# Mutating a nanobody against a PqqD family protein

The target is a PqqD family protein from Paenibacillus.

Target sequence: MLSNVVYSKNISWTLLSDSMFVFDEITNKMYLFKGLSRDFWLLIQNNSNISDVIKKLAETNNVEYTFMENKVVQITNKLVKKNLLIWS

Starting nanobody, numbered sequentially rather than by an antibody scheme: QVQLQESGGGLVQPGGSLRLSCAASGRISSNDYMSWFRQAPGKEREFVATAYGPDGSTFYADSVQGRFTVSRDNAKNTVYLQMNSLKPEDTAVYYCAIARPRYDDEADVYWGQGTQVTVSS

Predicted complex (target, then binder):
């Protein structure tokens, strides 16, 4: 069952040309998001509902909802495990 | 393994200027991001500026846009930060960082030891 996510409190980011730095201010680890991870991250800023974000990404990428859902769930779980996102 | 050494910090009056340098040793790729971060007392480390080699792109935190200029000399494996119109809130330890892209969404990050910048009357 999909739910909502929000950014972890001590995470900052900076847009680059076709990518972005995501910085964990507690661990001093840095991530370089591109493509789907970048688009997903930016969409969460204005919509914490994962199902809505999946719908938008599927539409934008001209793919079926179920295909995009699979990819987004994998990304979400990875980012929560890294403490970059929090289930809310 | 990349080792980084910052230099050029010091004490300066508000409105003054400083130029920081960061020399990198070891293998540096033109695809690496050569970056500056800073950490004020009691605060978390924050992004300041970065220079990307292939297209010459530079990116800045909003708080320093228009006052700071990052540049890199790939032949010397060195990144510079020209800081103009300095304010007391720029007081911090400034860290050089190399962020090396990976194929996944992580970057390998190498940090310098930092150089102190103090902006005070």
């Amino acid at each position: 069952m999909l739910s909502n996510v929000v950014y972890s409190k001590n995470i900052s980011w900076t847009l680059l040309s076709d990518s972005m730095f995501v910085f964990d201010e507690i661990t001093n680890k840095m991530y370089l998001f591109k493509g789907l991870s970048r688009d997903f991250w930016l969409l969460i800023q204005n919509n914490s509902n994962i199902s809505d974000v999946i719908k938008k990404l599927a539409e934008t990428n001209n793919v079926e909802y179920t295909f995009m859902e699979n990819k987004v769930v994998q990304i979400t779980n990875k980012l929560v495990k890294k403490n970059l996102l929090i289930w809310s | 393994q990349v080792q980084l050494q910052e230099s050029g910090g010091g004490l300066v009056q508000p409105g003054g200027s400083l130029r920081l340098s960061c020399a990198a040793s070891g293998r540096i790729s033109s695809n690496d991001y050569m970056s500056w971060f800073r950490q004020a007392p009691g605060k978390e480390r924050e992004f300041v500026a970065t220079a990307y080699g292939p297209d010459g792109s530079t990116f800045y935190a909003d708080s320093v846009q228009g006052r700071f200029t990052v540049s890199r000399d790939n032949a010397k494996n060195t990144v510079y930060l020209q800081m103009n119109s300095l304010k007391p809130e720029d007081t911090a330890v400034y860290y050089c960082a190399i962020a090396r892209p990976r194929y996944d969404d992580e970057a390998d990050v190498y940090w310098g030891q930092g150089t102190q910048v103090t902006v005070s009357s």

Every structure and effect here is a computed prediction, and none has been confirmed by experiment.

## Trial 1: D55Q and D105W

Problem: The starting nanobody is the first parent sequence, the design to beat. Its D55 (CDR2) has no steady contact, while D105 (CDR3) pairs backbones with target L32, touches F33 and salt-bridges K78. Does binding survive D55Q and D105W intact?

Solution: No, predicted binding weakens, and both are dropped. W105 keeps the backbone bond and lies against target F33, K78 and L79, but added bulk may not repay the lost charge pair.

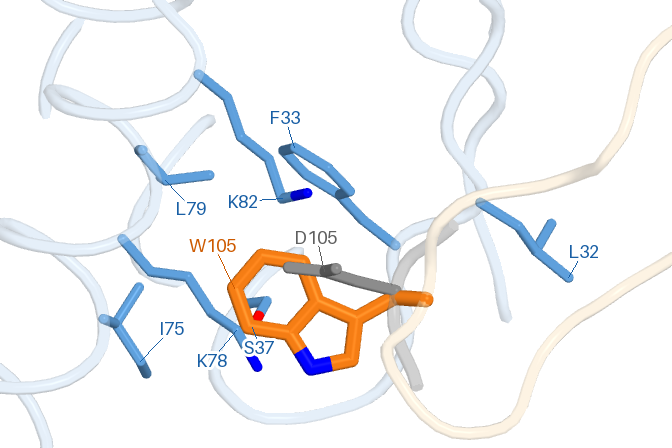
D105W near target L32, F33, K78 and L79, with the old side chain gray, the new one orange and target residues blue. Throughout, dashed lines are the polar contacts of just the one model drawn; the text goes by what most predictions agree on, which may be fewer bonds.

## Trial 2: I28T and S30R

Problem: Imagine a binder differing from the parent sequence only by I28T and S30R, at CDR1 positions without steady contacts. How would its affinity compare?

Solution: Computed affinity is comparable, so the parent sequence stays. Neither new residue engages the target.

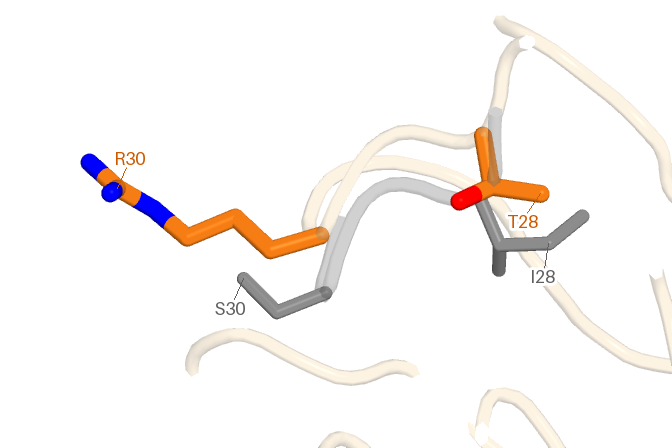
I28T and S30R, with no target residue near enough to draw.

## Trial 3: F59L and E106M

Problem: Binder F59 (CDR2) rests on target L16 and S17, while E106 (CDR3) touches target Y31 and salt-bridges K82. Would F59L and E106M help or hurt?

Solution: They hurt in the prediction and are discarded. L59 reaches only target L16, and M106 moves toward target F33, K78, L79 and K82. The pose shifts, breaking the backbone bond to target L32, a plausible cost.

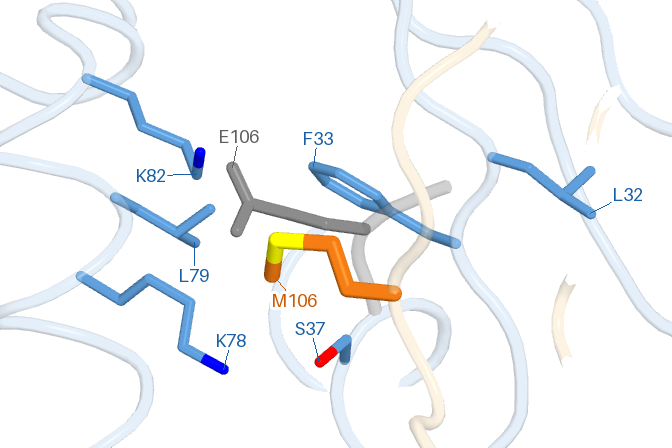
E106M near target F33, K78, L79 and K82, with the old binder laid onto the new pose.

## Trial 4: S35Y and T50A

Problem: Binder S35 (CDR1) grazes target F21, and T50 (CDR2) sits against it. Does binding hold up under S35Y and T50A?

Solution: No, modelled binding weakens, and neither is kept. Y35 meets target F21 and M30, but A50 leaves F21, and binder R45 and W111 lose contacts. The large ring may disturb the fit.

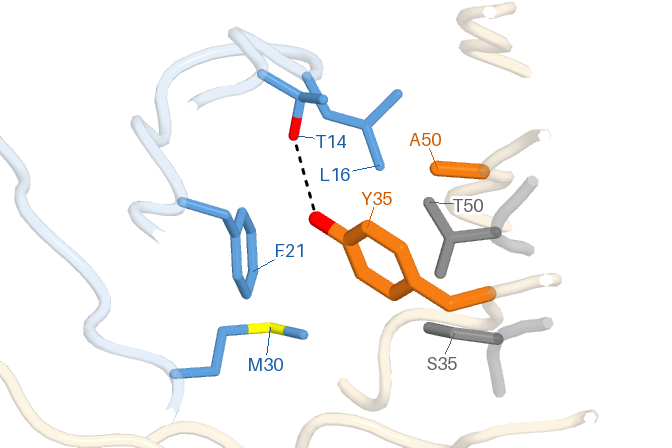
S35Y and T50A near target L16, F21 and M30.

## Trial 5: T50L and F59M

Problem: Binder T50 touches target F21, and F59 covers target L16 and S17. How would affinity compare with T50L and F59M?

Solution: Predicted affinity is lower, so both go. L50 touches target L16 and F21, while M59 moves to target T14. Binder Y33 and A99 lose F21, suggesting that leucine displaces existing packing.

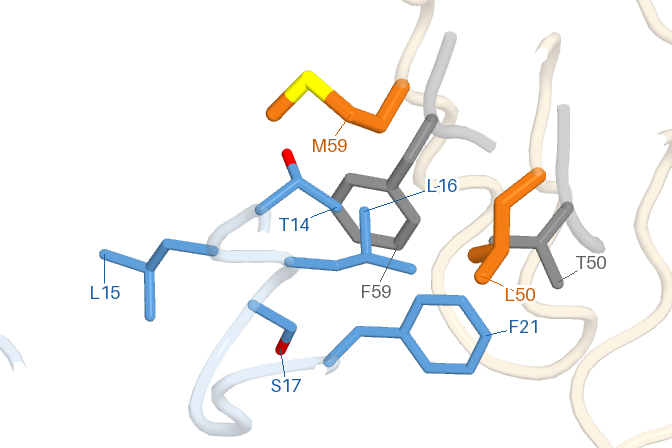
T50L and F59M near target T14, L16, S17 and F21.

## Trial 6: Y33D and S57T

Problem: Binder Y33 (CDR1) lies on target L16 and F21, while S57 (CDR2) has no steady partner. Would Y33D and S57T help or hurt?

Solution: They are predicted to hurt badly and are dropped. No reliable pose emerges, but a charge probably suits this nonpolar patch poorly.

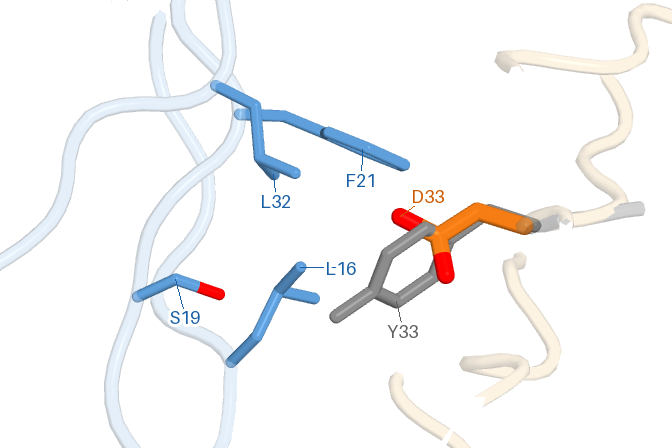
Y33D laid onto the parent's pose, near target L16, F21 and L32.

## Trial 7: Y33H, F59V and V109K

Problem: Binder Y33 and F59 share target L16, and V109 (CDR3) touches target M30. Does binding survive Y33H, F59V and V109K?

Solution: No, computed binding weakens sharply, and none is retained. The pose is uncertain, though shrinking or charging three packing residues could well erode the interface.

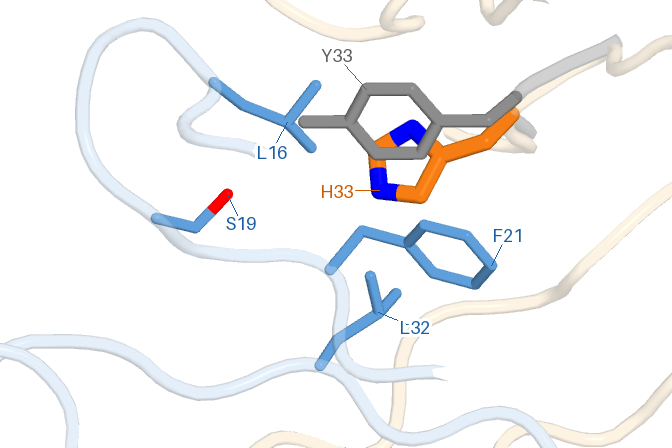
Y33H near target L16, F21 and L32.

## Trial 8: S57D and V109W

Problem: Binder S57 lacks steady contacts, and V109 rests on target M30. Imagine S57D with V109W: how would affinity compare?

Solution: Predicted affinity is far lower, and both are discarded. Tryptophan may be too large here, but without a trustworthy pose that remains a guess.

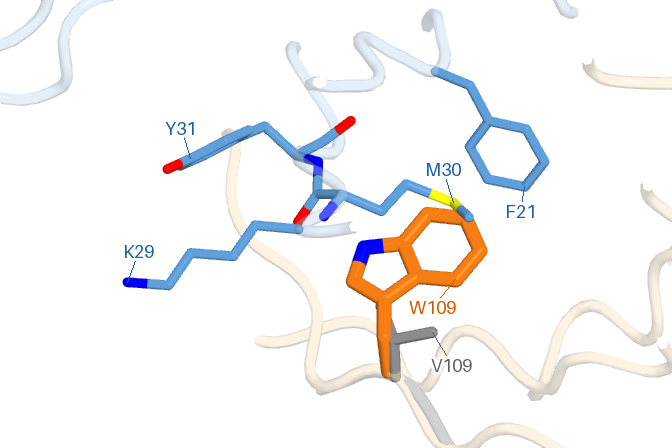
V109W laid onto the parent's pose, near target F21, M30 and Y31.

## Trial 9: S35R, S57Y and D105E

Problem: Binder S35 grazes target F21, S57 has no steady partner, and D105 engages target L32, F33 and K78. Would S35R, S57Y and D105E help or hurt?

Solution: The prediction is much worse, so the parent sequence stays. No dependable pose appears. Arginine beside nonpolar target F21 is one suspect among three.

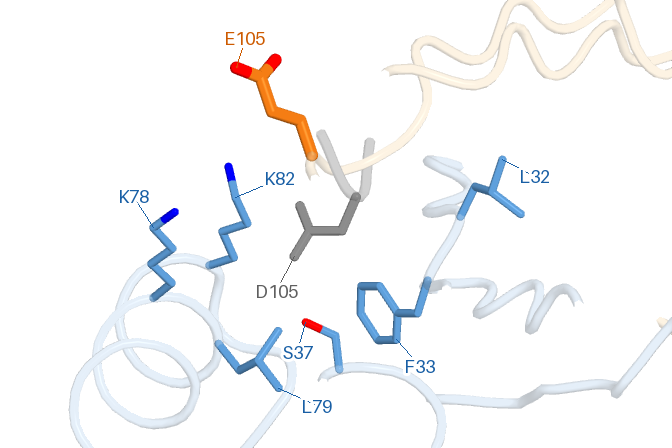
D105E near target L32, F33 and K78.

## Trial 10: Y33F and E106W

Problem: Binder Y33 touches target L16 and F21, and E106 meets target Y31 and K82. Does binding withstand Y33F and E106W?

Solution: No, modelled binding falls steeply, and both go. With the pose unresolved, the missing hydroxyl, lost charge and added bulk cannot be told apart.

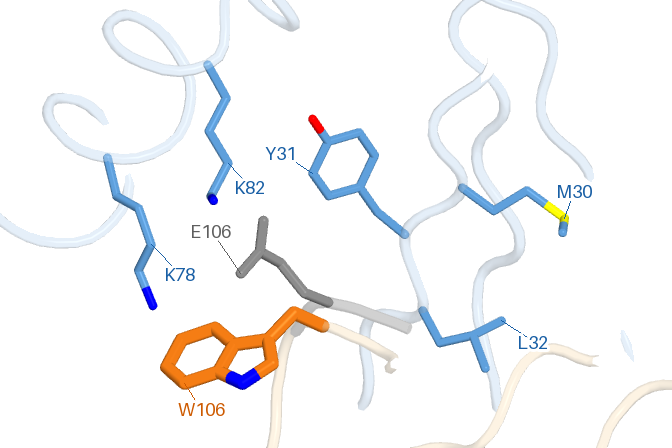
E106W near target Y31, L32 and K82.

## Trial 11: Y103G and A107L

Problem: In CDR3, Y103 has no steady contact, and A107 pairs backbones with target M30. How would affinity compare with Y103G and A107L?

Solution: Predicted affinity is higher, and both join the parent sequence. L107 keeps the backbone bond and nestles against target F21, M30, Y31 and L32. That hydrophobic packing probably outweighs a few contacts lost elsewhere, although G103 may contribute too.

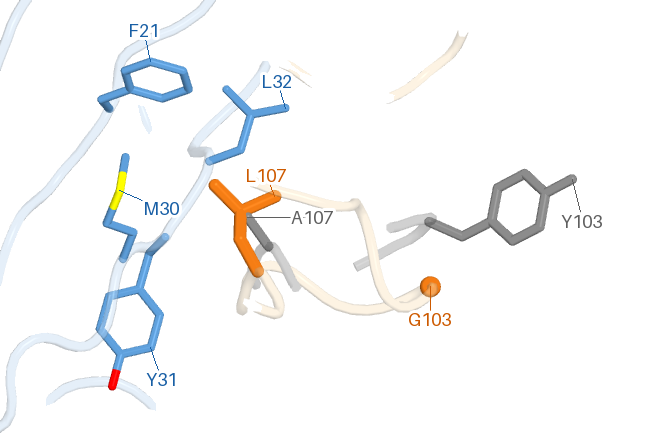
A107L and Y103G, with target F21, M30, Y31 and L32.

## Trial 12: L107P and D108E

Problem: Binder L107 bonds to target M30 and touches F21, Y31 and L32, while neighboring D108 has no steady partner. Would L107P and D108E help or hurt?

Solution: They hurt computed binding and are dropped. P107 loses target F21 and the backbone bond, which likely matters: proline has no amide hydrogen to donate.

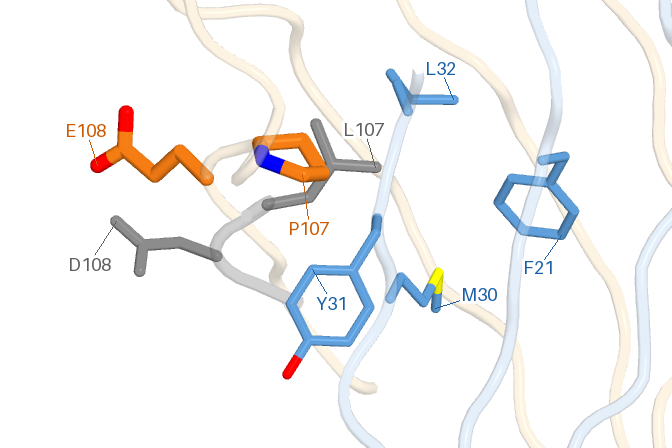
L107P and D108E, with target F21, M30, Y31 and L32.

## Trial 13: P54A and D105E

Problem: Binder P54 (CDR2) makes no steady contact. D105 engages target L32 and F33 and now salt-bridges both K78 and K82. Does binding survive P54A and D105E?

Solution: Yes, predicted binding improves, and both are carried forward. E105 keeps target L32 and F33 and hydrogen-bonds to S37, while binder D104 takes over the lysines. Glutamate's longer reach may help. Trial 9 also contained D105E, so its companions or background probably explain that result.

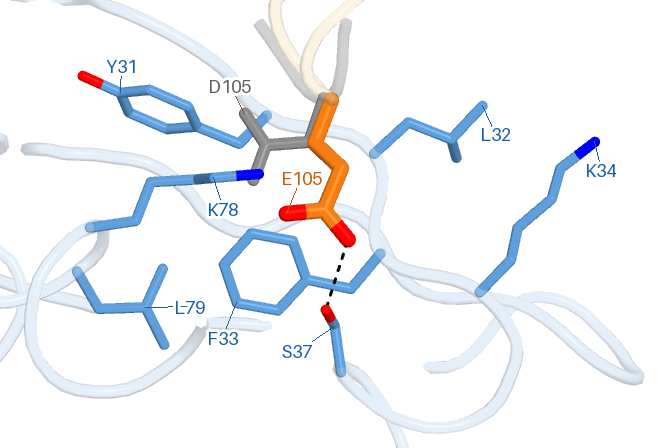
D105E near target L32, F33, S37 and K78.

## Trial 14: Y33D, E106A and L107E

Problem: Binder Y33 and L107 share target F21 and L32, while E106 meets target Y31 and K82. Imagine Y33D, E106A and L107E together: how would affinity compare?

Solution: Expected affinity is far lower, and none is kept. The pose is unreliable, but two acids on a hydrophobic surface are a likely burden.

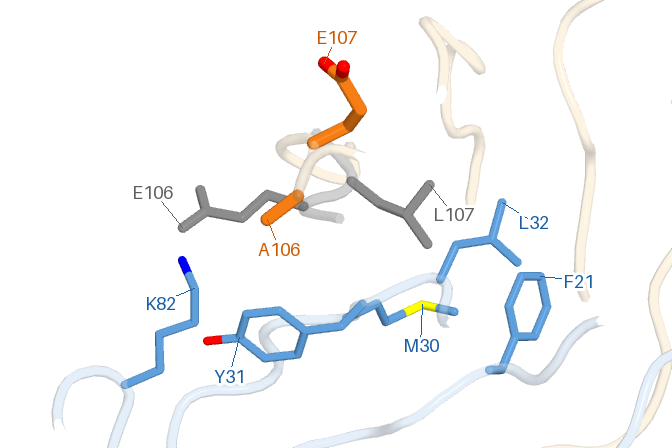
L107E and E106A laid onto the parent's pose, near target F21, M30, Y31 and K82.

## Trial 15: D104S, E105D and E106M

Problem: In CDR3, D104 salt-bridges target K78 and K82, E105 meets target L32, F33 and S37, and E106 meets target Y31 and K82. Would D104S, E105D and E106M help or hurt?

Solution: They hurt greatly in the prediction and are discarded. D105 pairs with target K78, but the S37 bond and both K82 bridges vanish. Removing two acids at once may cost too much.

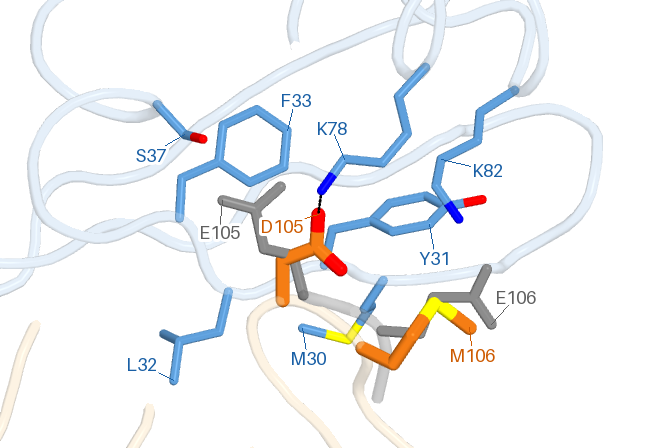
E105D and E106M near target Y31, S37, K78 and K82.

## Trial 16: S35D and T50R

Problem: Binder S35 and T50 both border target F21. Does binding survive S35D and T50R?

Solution: No, modelled binding weakens severely, so both go. D35 grazes target M30, and R50 lies on target L16 and F21 as binder F47 loses F21. Burying charges here is probably costly.

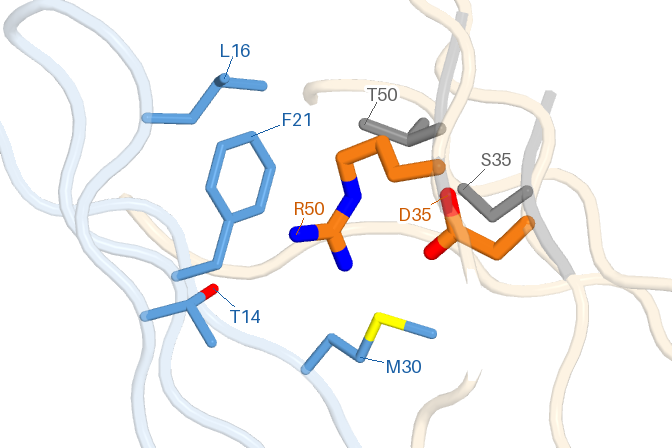
S35D and T50R near target L16, F21 and M30.

## Trial 17: F59M and L107S

Problem: Binder F59 covers target L16 and S17, and L107 spans target F21 and M30 through L32. How would affinity compare with F59M and L107S?

Solution: Predicted affinity is much lower, and neither stays. The pose shifts, and M59 moves to target T14. S107 hydrogen-bonds to target M30's backbone and touches L32, but seems too small and polar to replace leucine.

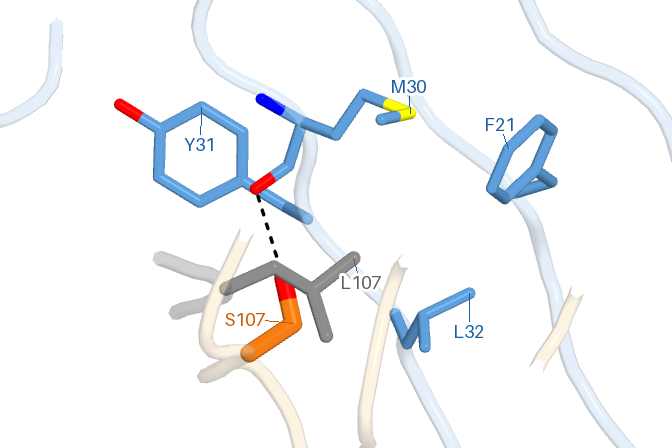
L107S near target F21, M30, Y31 and L32.

## Trial 18: S30I and D104G

Problem: Binder S30 has no steady partner, while D104 bridges target K78 and K82. Would S30I and D104G help or hurt?

Solution: Neither, really: computed binding is about level, and the parent sequence stays. Both bridges disappear, though binder E106 gains one with target K29. Exposed charge pairs may be interchangeable here.

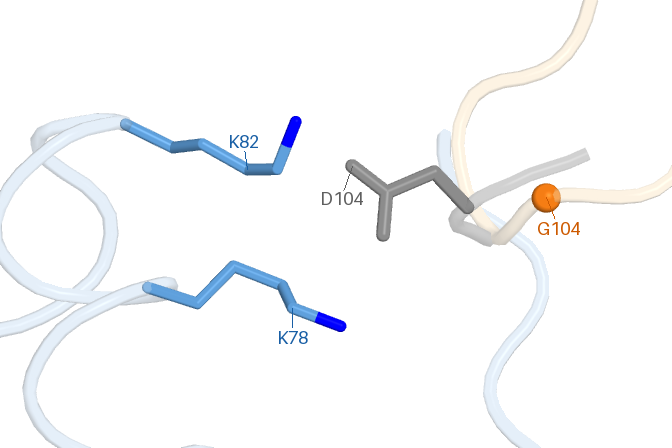
D104G near target K78 and K82.

## Trial 19: I28V, R102T and D108K

Problem: Binder I28 (CDR1), R102 and D108 (both CDR3) lack steady contacts. Does binding survive I28V, R102T and D108K intact?

Solution: Yes, predicted binding improves, and all three are kept. None engages the target, and binder D104 and E106 lose their salt bridges, so the contacts do not explain the gain.

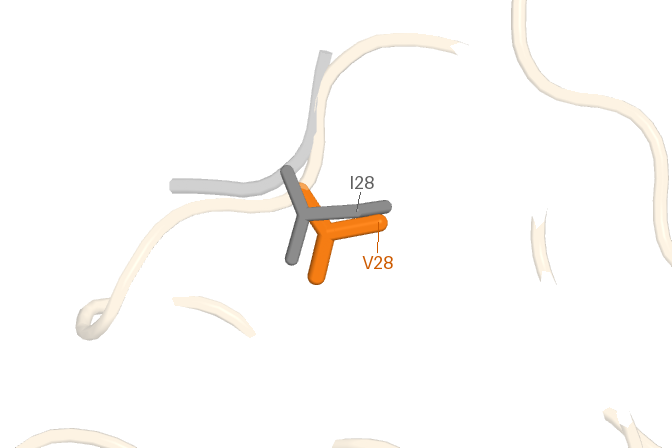
I28V, with no target residue near enough to draw.

## The resulting design

The best design carries I28V, P54A, R102T, Y103G, D105E, A107L and D108K. It is predicted to bind far better than the start, with a confidently modelled interface.

Final sequence: QVQLQESGGGLVQPGGSLRLSCAASGRVSSNDYMSWFRQAPGKEREFVATAYGADGSTFYADSVQGRFTVSRDNAKNTVYLQMNSLKPEDTAVYYCAIARPTGDEELKVYWGQGTQVTVSS

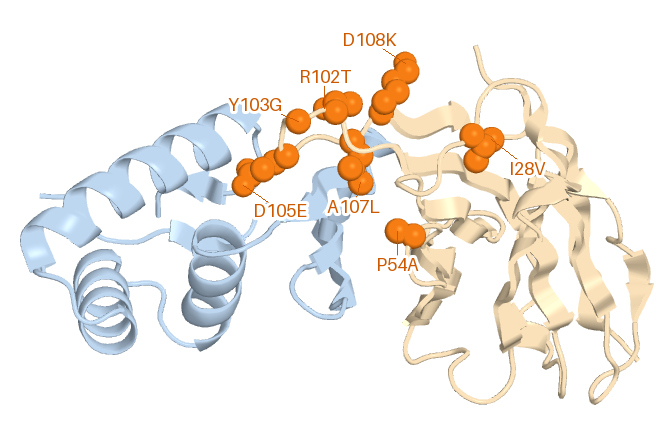
The whole complex, target pale blue and binder pale orange, with changed side chains as orange spheres.

## What this target wants

The predictions favor hydrophobic cover for the target's strands. Binder Y33, F47, T50 and F59 cover the patch around target L16 and F21, while F37, R45, V109 and W111 cover target F23 and M30. They also favor CDR3 backbone bonds to target M30 and L32, leucine at binder 107, and glutamates at 105 and 106. In the final model, E105 reaches target S37 and K78, while the D104 salt bridges appear dispensable.

The predictions disfavor charge or bulk at binder 35 and 50, replacing Y33, F59, E106 or V109, and proline or polar residues at 107. Because every trial combines mutations, these preferences are inferences rather than isolated effects.